# Side-chain changes in a nanobody against a RelE/StbE family toxin

The starting design was a 126-residue nanobody modelled against a type II toxin-antitoxin mRNA interferase toxin of the RelE/StbE family, from candidate-phyla bacteria. All structures and binding changes here came from computation, with nothing measured at the bench.

Target: MHVLFSKTFTKTYKRLDQKIKKAFEIKLLIFIENEFDETLRNHSLQGKYDGVRSITITGDFRAHYVILLEESRTFVAIGTHSELYEK

Starting nanobody: DVQLVESGGGLVQAGGSLRLSCAASGFTFGSFFTYWGRQAPGKGREWVSGISLFTLVKAYASSVKGRFTISRDNAKNTLYLQMNNLKPEDTALYYCVKAEFTDSDNPDLIELRIYWGQGTQVTVSS

Numbering runs sequentially along each chain, without an antibody scheme. The nanobody's CDR3 ran alongside the target's first strand, with Asp108, Ile110 and Leu112 making backbone hydrogen bonds to the target's Lys7, Phe5 and Val3. CDR1, CDR2 and the framework covered a target helix from Lys22 to Glu33. At its end, Glu33 was held by the nanobody's Tyr35, Arg45 and Tyr95.

Each round changed the current lead, initially this design.

## Round 1: tyrosine 35 to glutamate, glycine 50 to leucine

Tyr35 in CDR1 lay against the target's Leu29 and hydrogen-bonded to Glu33, while Gly50 in CDR2 only grazed Leu29. The variant was predicted to bind less strongly than the current lead.

No reliable binding arrangement emerged. Glutamate could repel the target's Glu33 and leucine could crowd the helix, but the pair did not separate these possibilities.

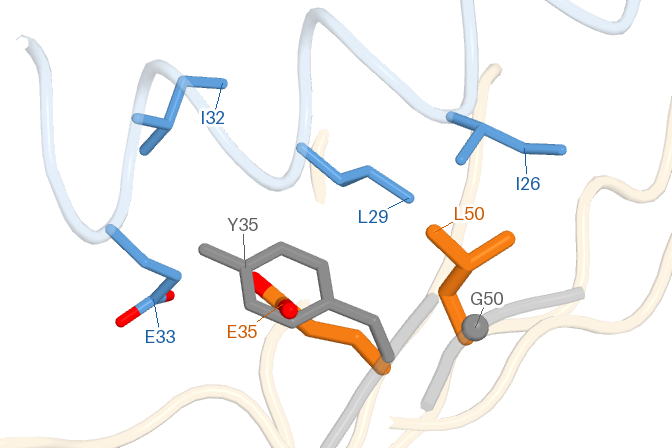
Tyrosine 35 to glutamate and glycine 50 to leucine near the target's Ile26, Leu29, Ile32 and Glu33, with old side chains gray, new ones orange and target residues blue. The close-ups each come from a single predicted structure, whose polar contacts are dashed; some don't hold up in repeat predictions, and the text doesn't count them.

## Round 2: glutamate 111 to tyrosine

Glu111 in CDR3 hydrogen-bonded to the target's His2 and rested on Leu4. Tyrosine was expected to make the nanobody a far weaker binder.

The complex could not be modelled with confidence. Possibly the large ring fitted poorly beside the paired strands.

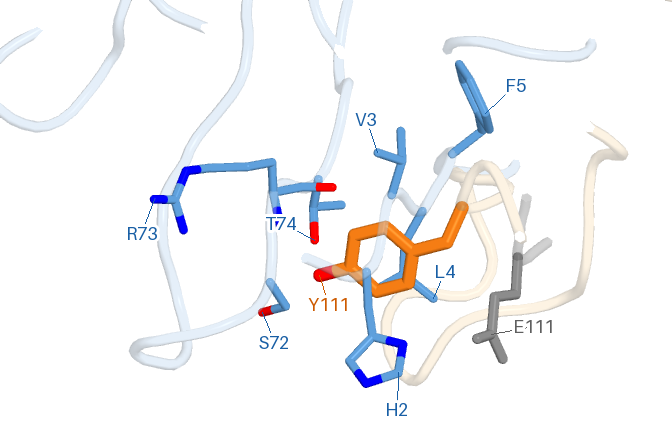
Glutamate 111 to tyrosine, overlaid on the earlier design's pose, near the target's His2, Val3, Leu4 and Phe5.

## Round 3: phenylalanine 33 to methionine

Phe33 in CDR1 sat on the target's Leu29. With methionine, the predicted interaction gained strength, and this variant became the current lead.

Met33 kept Leu29 and also reached Glu25, perhaps because a flexible chain follows the helix surface better than a rigid ring. In CDR3, Phe101 picked up the target's Leu28, while Leu109 let go of Leu4.

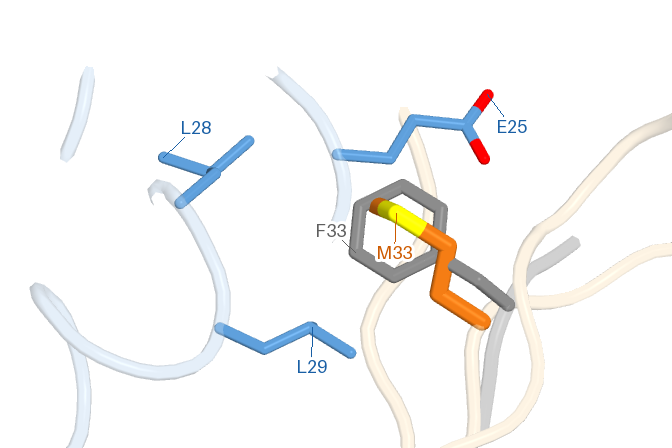
Phenylalanine 33 to methionine beside the target's Glu25, Leu28 and Leu29.

## Round 4: aspartate 108 to asparagine, leucine 112 to isoleucine

Besides their backbone bonds, Asp108 made a salt bridge with the target's Lys7, and Leu112 nestled against Val3, Leu28 and Ile32. The computed verdict on the pair was a loss.

The variant had no dependable pose. Asparagine removes the charge that paired with Lys7, and isoleucine branches closer to the backbone, so either could have unsettled CDR3.

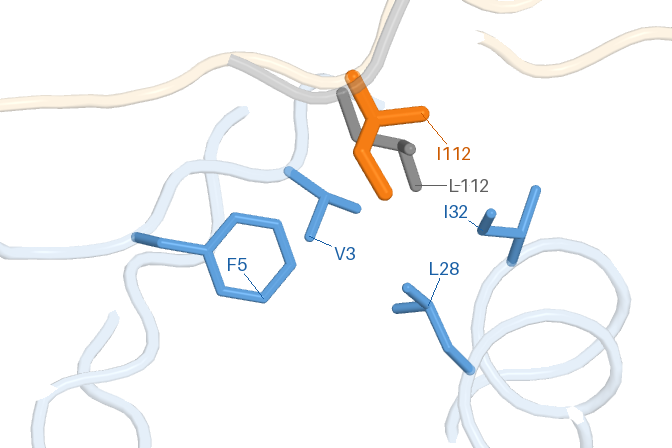
Leucine 112 to isoleucine among the target's Val3, Phe5, Leu28 and Ile32.

## Round 5: glutamate 111 to leucine

In the current lead, Glu111 simply lay against the target's Leu4. With leucine there, predicted affinity held steady, and the change was not kept.

Leu111 made the same contact. The charge therefore seemed dispensable, which suggests that tyrosine's trouble had been its size or shape.

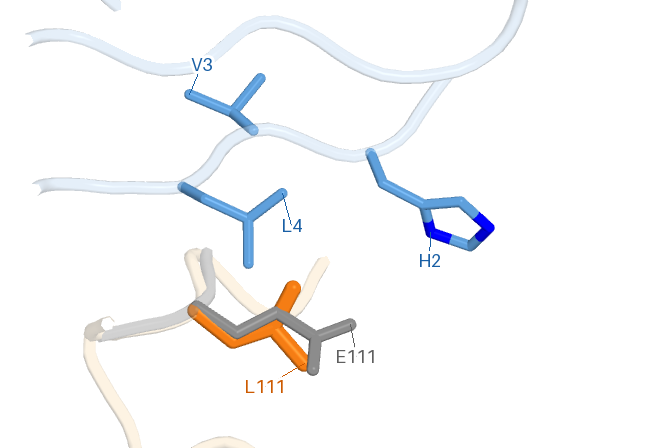
Glutamate 111 to leucine beside the target's His2, Val3 and Leu4.

## Round 6: threonine 55 to leucine, proline 107 to isoleucine

Thr55 in CDR2 leaned on the target's Lys22, and Pro107 in CDR3 just brushed Lys7. The variant was modelled as binding about as strongly as the current lead, which stayed in place.

Leu55 only skimmed the target's Gln18 and Lys22, and Ile107 made no lasting contact. Apparently neither hydrophobic side chain found much to bury against.

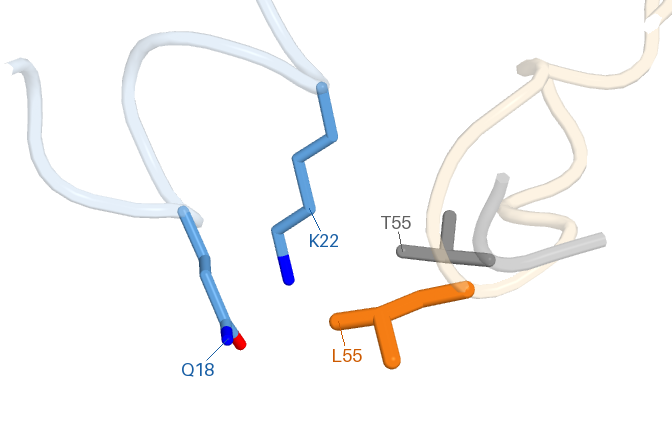
Threonine 55 to leucine near the target's Gln18 and Lys22.

## Round 7: phenylalanine 54 to isoleucine, alanine 99 to valine

Phe54 in CDR2 and Ala99 in CDR3 had only glancing contact with the target's Glu25 and Ile32, respectively. Together the changes were expected to make a stronger binder, and both were carried forward.

Ile54 settled against the target's Gln18, Lys21 and Glu25, with a backbone hydrogen bond to Glu25. Val99 met Leu29 and Ile32, plausibly filling hydrophobic space that alanine had left empty. Either change, or both, could account for the gain.

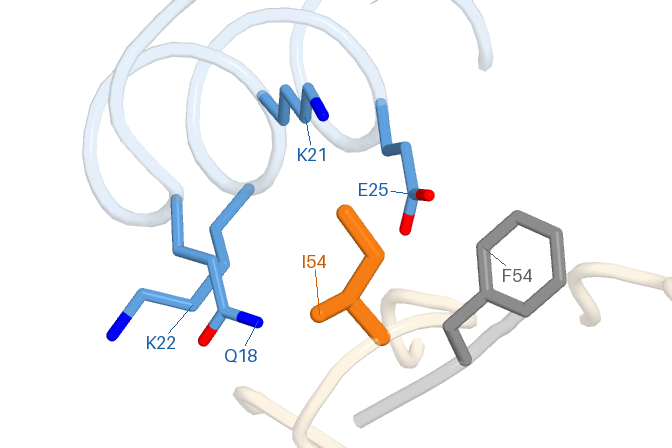
Phenylalanine 54 to isoleucine beside the target's Gln18, Lys21, Lys22 and Glu25.

## Round 8: tyrosine 35 to leucine, isoleucine 51 to serine

Tyr35 still bridged the target's Leu29 and Glu33, while Ile51 in CDR2 was marginally in touch with Ile26 and Leu29. The modelled interaction lost a great deal of strength.

No trustworthy pose was found. Leucine cannot replace tyrosine's hydrogen bond to Glu33, and serine may have weakened the nanobody's own packing beneath CDR2.

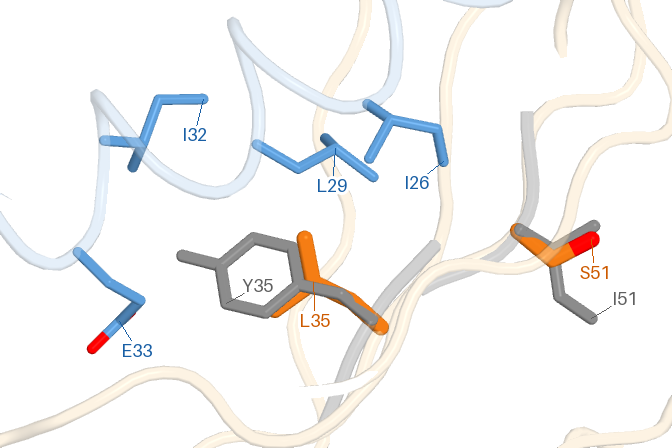
Tyrosine 35 to leucine and isoleucine 51 to serine, overlaid on the earlier design's pose, near the target's Ile26, Leu29, Ile32 and Glu33.

## Round 9: leucine 109 to isoleucine, isoleucine 110 to arginine

In CDR3, Leu109 touched the target's Leu4, and Ile110 both rested on Phe5 and bonded to its backbone. The predicted verdict was neutral, so neither change was adopted.

The new residues preserved all these contacts. Backbone bonds need no particular side chain, and arginine's long hydrocarbon stem could apparently stand in for isoleucine in this setting.

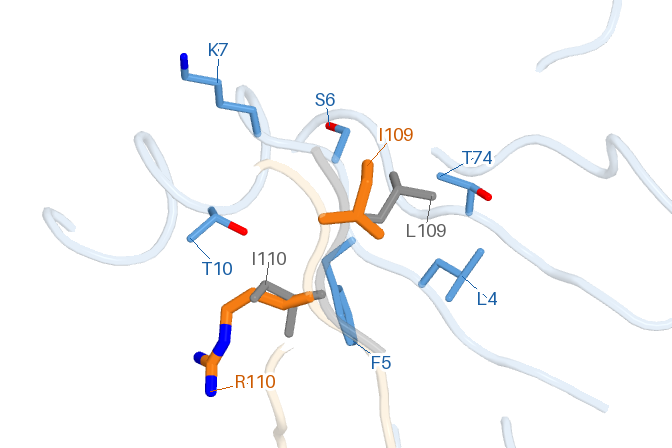
Leucine 109 to isoleucine and isoleucine 110 to arginine near the target's Leu4, Phe5, Ser6 and Lys7.

## Round 10: threonine 34 to alanine

Thr34 in CDR1 scarcely reached the target's Leu29. With alanine, predicted affinity rose sharply, making this the current lead.

Ala34 was just as peripheral, so its own contacts did not explain the gain. In CDR2, however, Ser52 and Thr55 now hydrogen-bonded to the target's Glu25, replacing a backbone bond from Leu53. Trp47 lost the target's Leu29, and Ile54 lost Lys21. The smaller side chain may have let the loops settle differently around Glu25.

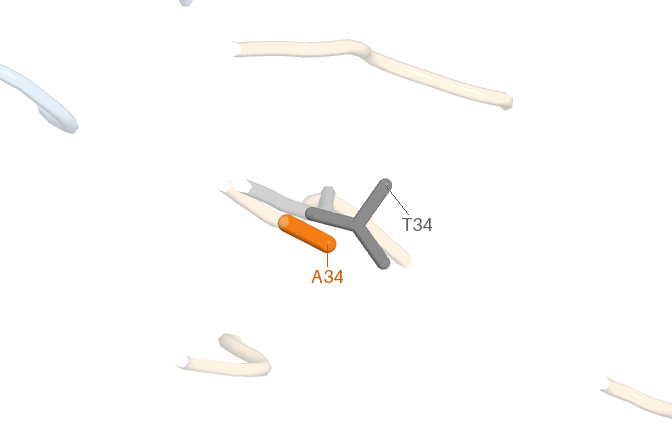
Threonine 34 to alanine, with no target residue close enough to be drawn.

## Round 11: glycine 50 to glutamine, phenylalanine 101 to tyrosine

Gly50 lay at the edge of contact with the target's Ile26 and Leu29, and Phe101 spanned Phe5 and Leu28. The variant was predicted to bind far less strongly than the current lead.

Gln50 pressed against Ile26 and Leu29, Tyr101 lost Leu28, and the nanobody's Thr55 no longer hydrogen-bonded to Glu25. Both changes brought polar groups to hydrophobic surfaces, and either may have shifted the fit.

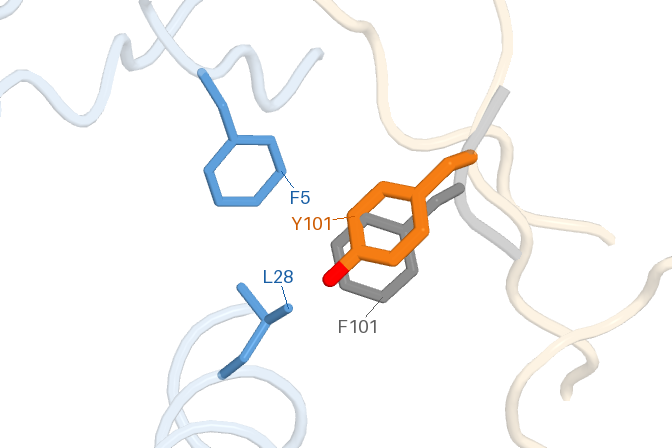
Phenylalanine 101 to tyrosine beside the target's Phe5 and Leu28.

## Round 12: isoleucine 110 to arginine

Ile110 still held the target's Phe5 through both backbone and side chain. Arginine, now on its own, was expected to weaken binding.

Arg110 kept the backbone bond but no longer rested on Phe5, and the nanobody's Thr55 lost Glu25. Round 9 had a different lead and an accompanying change, so arginine's ability to cover Phe5 probably depended on its surroundings.

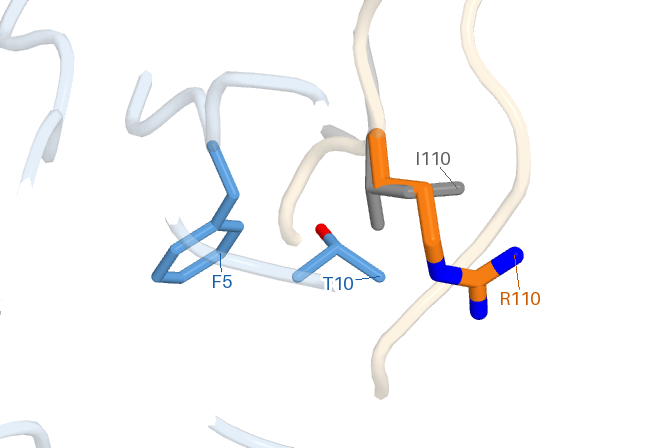
Isoleucine 110 to arginine near the target's Phe5 and Thr10.

## Round 13: methionine 33 to valine, isoleucine 51 to leucine

Met33 covered the target's Glu25 and Leu29, while Ile51 barely reached Leu29. The computed interaction became much weaker than the current lead's.

Val33 retained only Leu29, and Leu51 had no stable contact. The nanobody's Phe32 moved onto Glu25 and Leu28 as Thr55 lost its hold on Glu25. Valine may have been too short, though a disturbance from Leu51 could not be excluded.

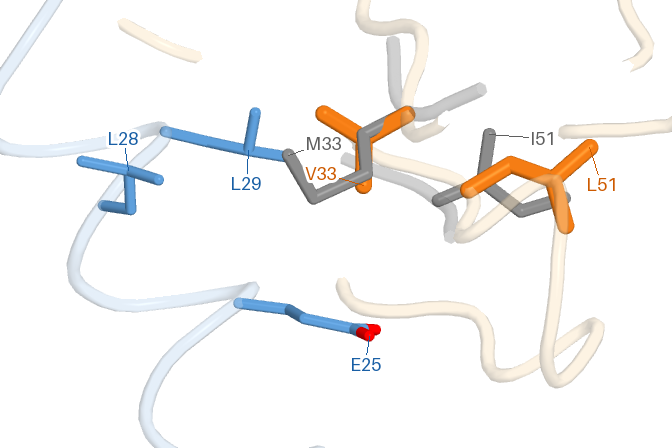
Methionine 33 to valine and isoleucine 51 to leucine near the target's Glu25, Leu28 and Leu29.

## Round 14: alanine 59 to phenylalanine

Ala59 in CDR2 sat against the target's Ile26. The predicted verdict on phenylalanine was a large loss.

The ring touched both Glu25 and Ile26, but the nanobody's Trp47 lost Ile26, and Ser52 and Thr55 no longer lay snugly against Glu25. The added bulk probably displaced neighbours that had fitted well.

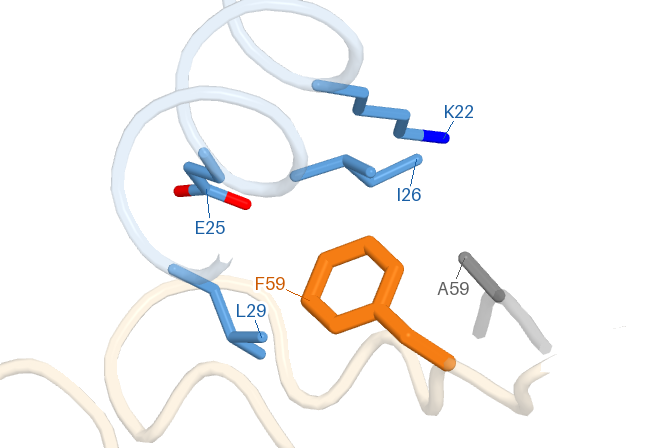
Alanine 59 to phenylalanine beside the target's Lys22, Glu25, Ile26 and Leu29.

## Round 15: tyrosine 35 to valine, threonine 55 to leucine

Tyr35 contacted the target's Leu29 and Ile32 and hydrogen-bonded to Glu33. Thr55 touched Lys22 and hydrogen-bonded to Glu25. With both replaced, expected affinity fell steeply.

No convincing complex was obtained. Each change removed a hydroxyl that served a target glutamate. Leu55 had been tolerated in round 6, but that was before Thr55 bonded to Glu25, so Val35 could not take all the blame with certainty.

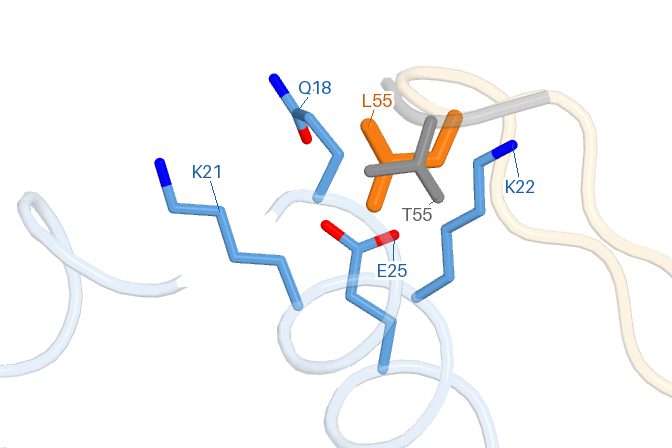
Threonine 55 to leucine near the target's Gln18, Lys21, Lys22 and Glu25.

## Round 16: threonine 55 to serine, serine 104 to threonine

Thr55 held the target's Lys22 and Glu25, while Ser104 in CDR3 only grazed Leu4. The variant was predicted to bind more strongly and became the current lead.

Ser55 kept its predecessor's Lys22 contact and Glu25 hydrogen bond, adding a bond to the target's Gln18 and a backbone bond to Glu25. Thr104 made no persistent contact. Losing a methyl group may have let residue 55 sit closer, although the two changes were not tested apart.

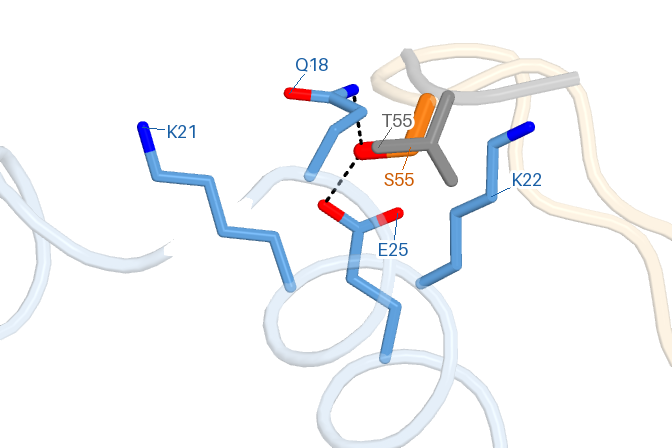
Threonine 55 to serine beside the target's Gln18, Lys21, Lys22 and Glu25.

## Round 17: glycine 50 to arginine, valine 99 to asparagine

Gly50 lightly touched the target's Ile26 and Leu29, and Val99 lay on Leu29 and Ile32. The pair was expected to make a far weaker binder.

The variant had no reliable pose. A large charged group and a polar amide both seem poorly suited to this hydrophobic face of the helix.

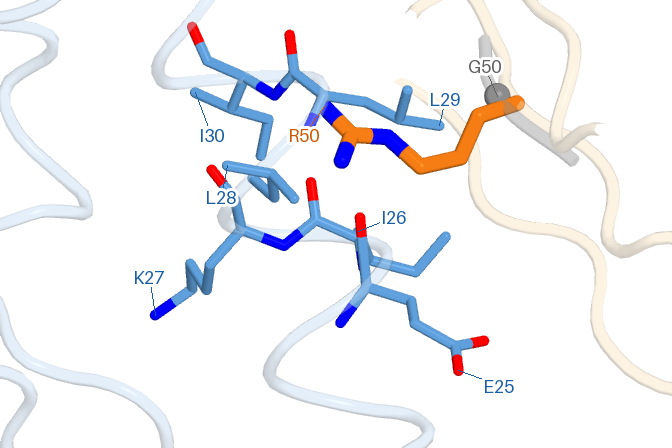
Glycine 50 to arginine, overlaid on the earlier design's pose, near the target's Glu25, Ile26, Leu29 and Ile30.

## The best design and what this target wants

The best design came from round 16. It carried Met33, Ala34, Ile54, Ser55, Val99 and Thr104, had a confidently modelled interface, and was predicted to bind far more strongly than the start.

Final nanobody: DVQLVESGGGLVQAGGSLRLSCAASGFTFGSFMAYWGRQAPGKGREWVSGISLISLVKAYASSVKGRFTISRDNAKNTLYLQMNNLKPEDTALYYCVKVEFTDTDNPDLIELRIYWGQGTQVTVSS

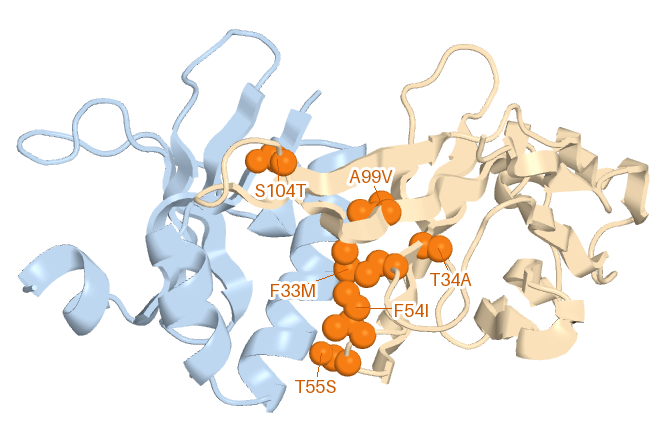
The whole final complex, with the target pale blue, the nanobody pale orange and side chains that differ from the start as orange spheres.

Along the target's first strand, the predictions favor backbone pairing through nanobody positions 108, 110 and 112. The best design backed this with Asp108 opposite Lys7, and with hydrophobic Phe101, Ile110 and Leu112 around Phe5. Position 111 accepted glutamate or leucine, but tyrosine fared badly.

On the target's helix, the predictions favor close hydrophobic cover of Ile26, Leu28, Leu29 and Ile32, including flexible methionine at nanobody position 33 and valine at 99. They also favor polar partners for the two target glutamates: the small hydroxyls of Ser52 and Ser55 for Glu25, and Tyr35, Arg45 and Tyr95 for Glu33. Alanine at 34 helped greatly, apparently indirectly.

The predictions argue against bulk at nanobody position 59 and against polar groups on the hydrophobic patch. Every variant that replaced Tyr35 or Gly50 also fared worse, though always alongside a second change, so keeping both is the cautious choice.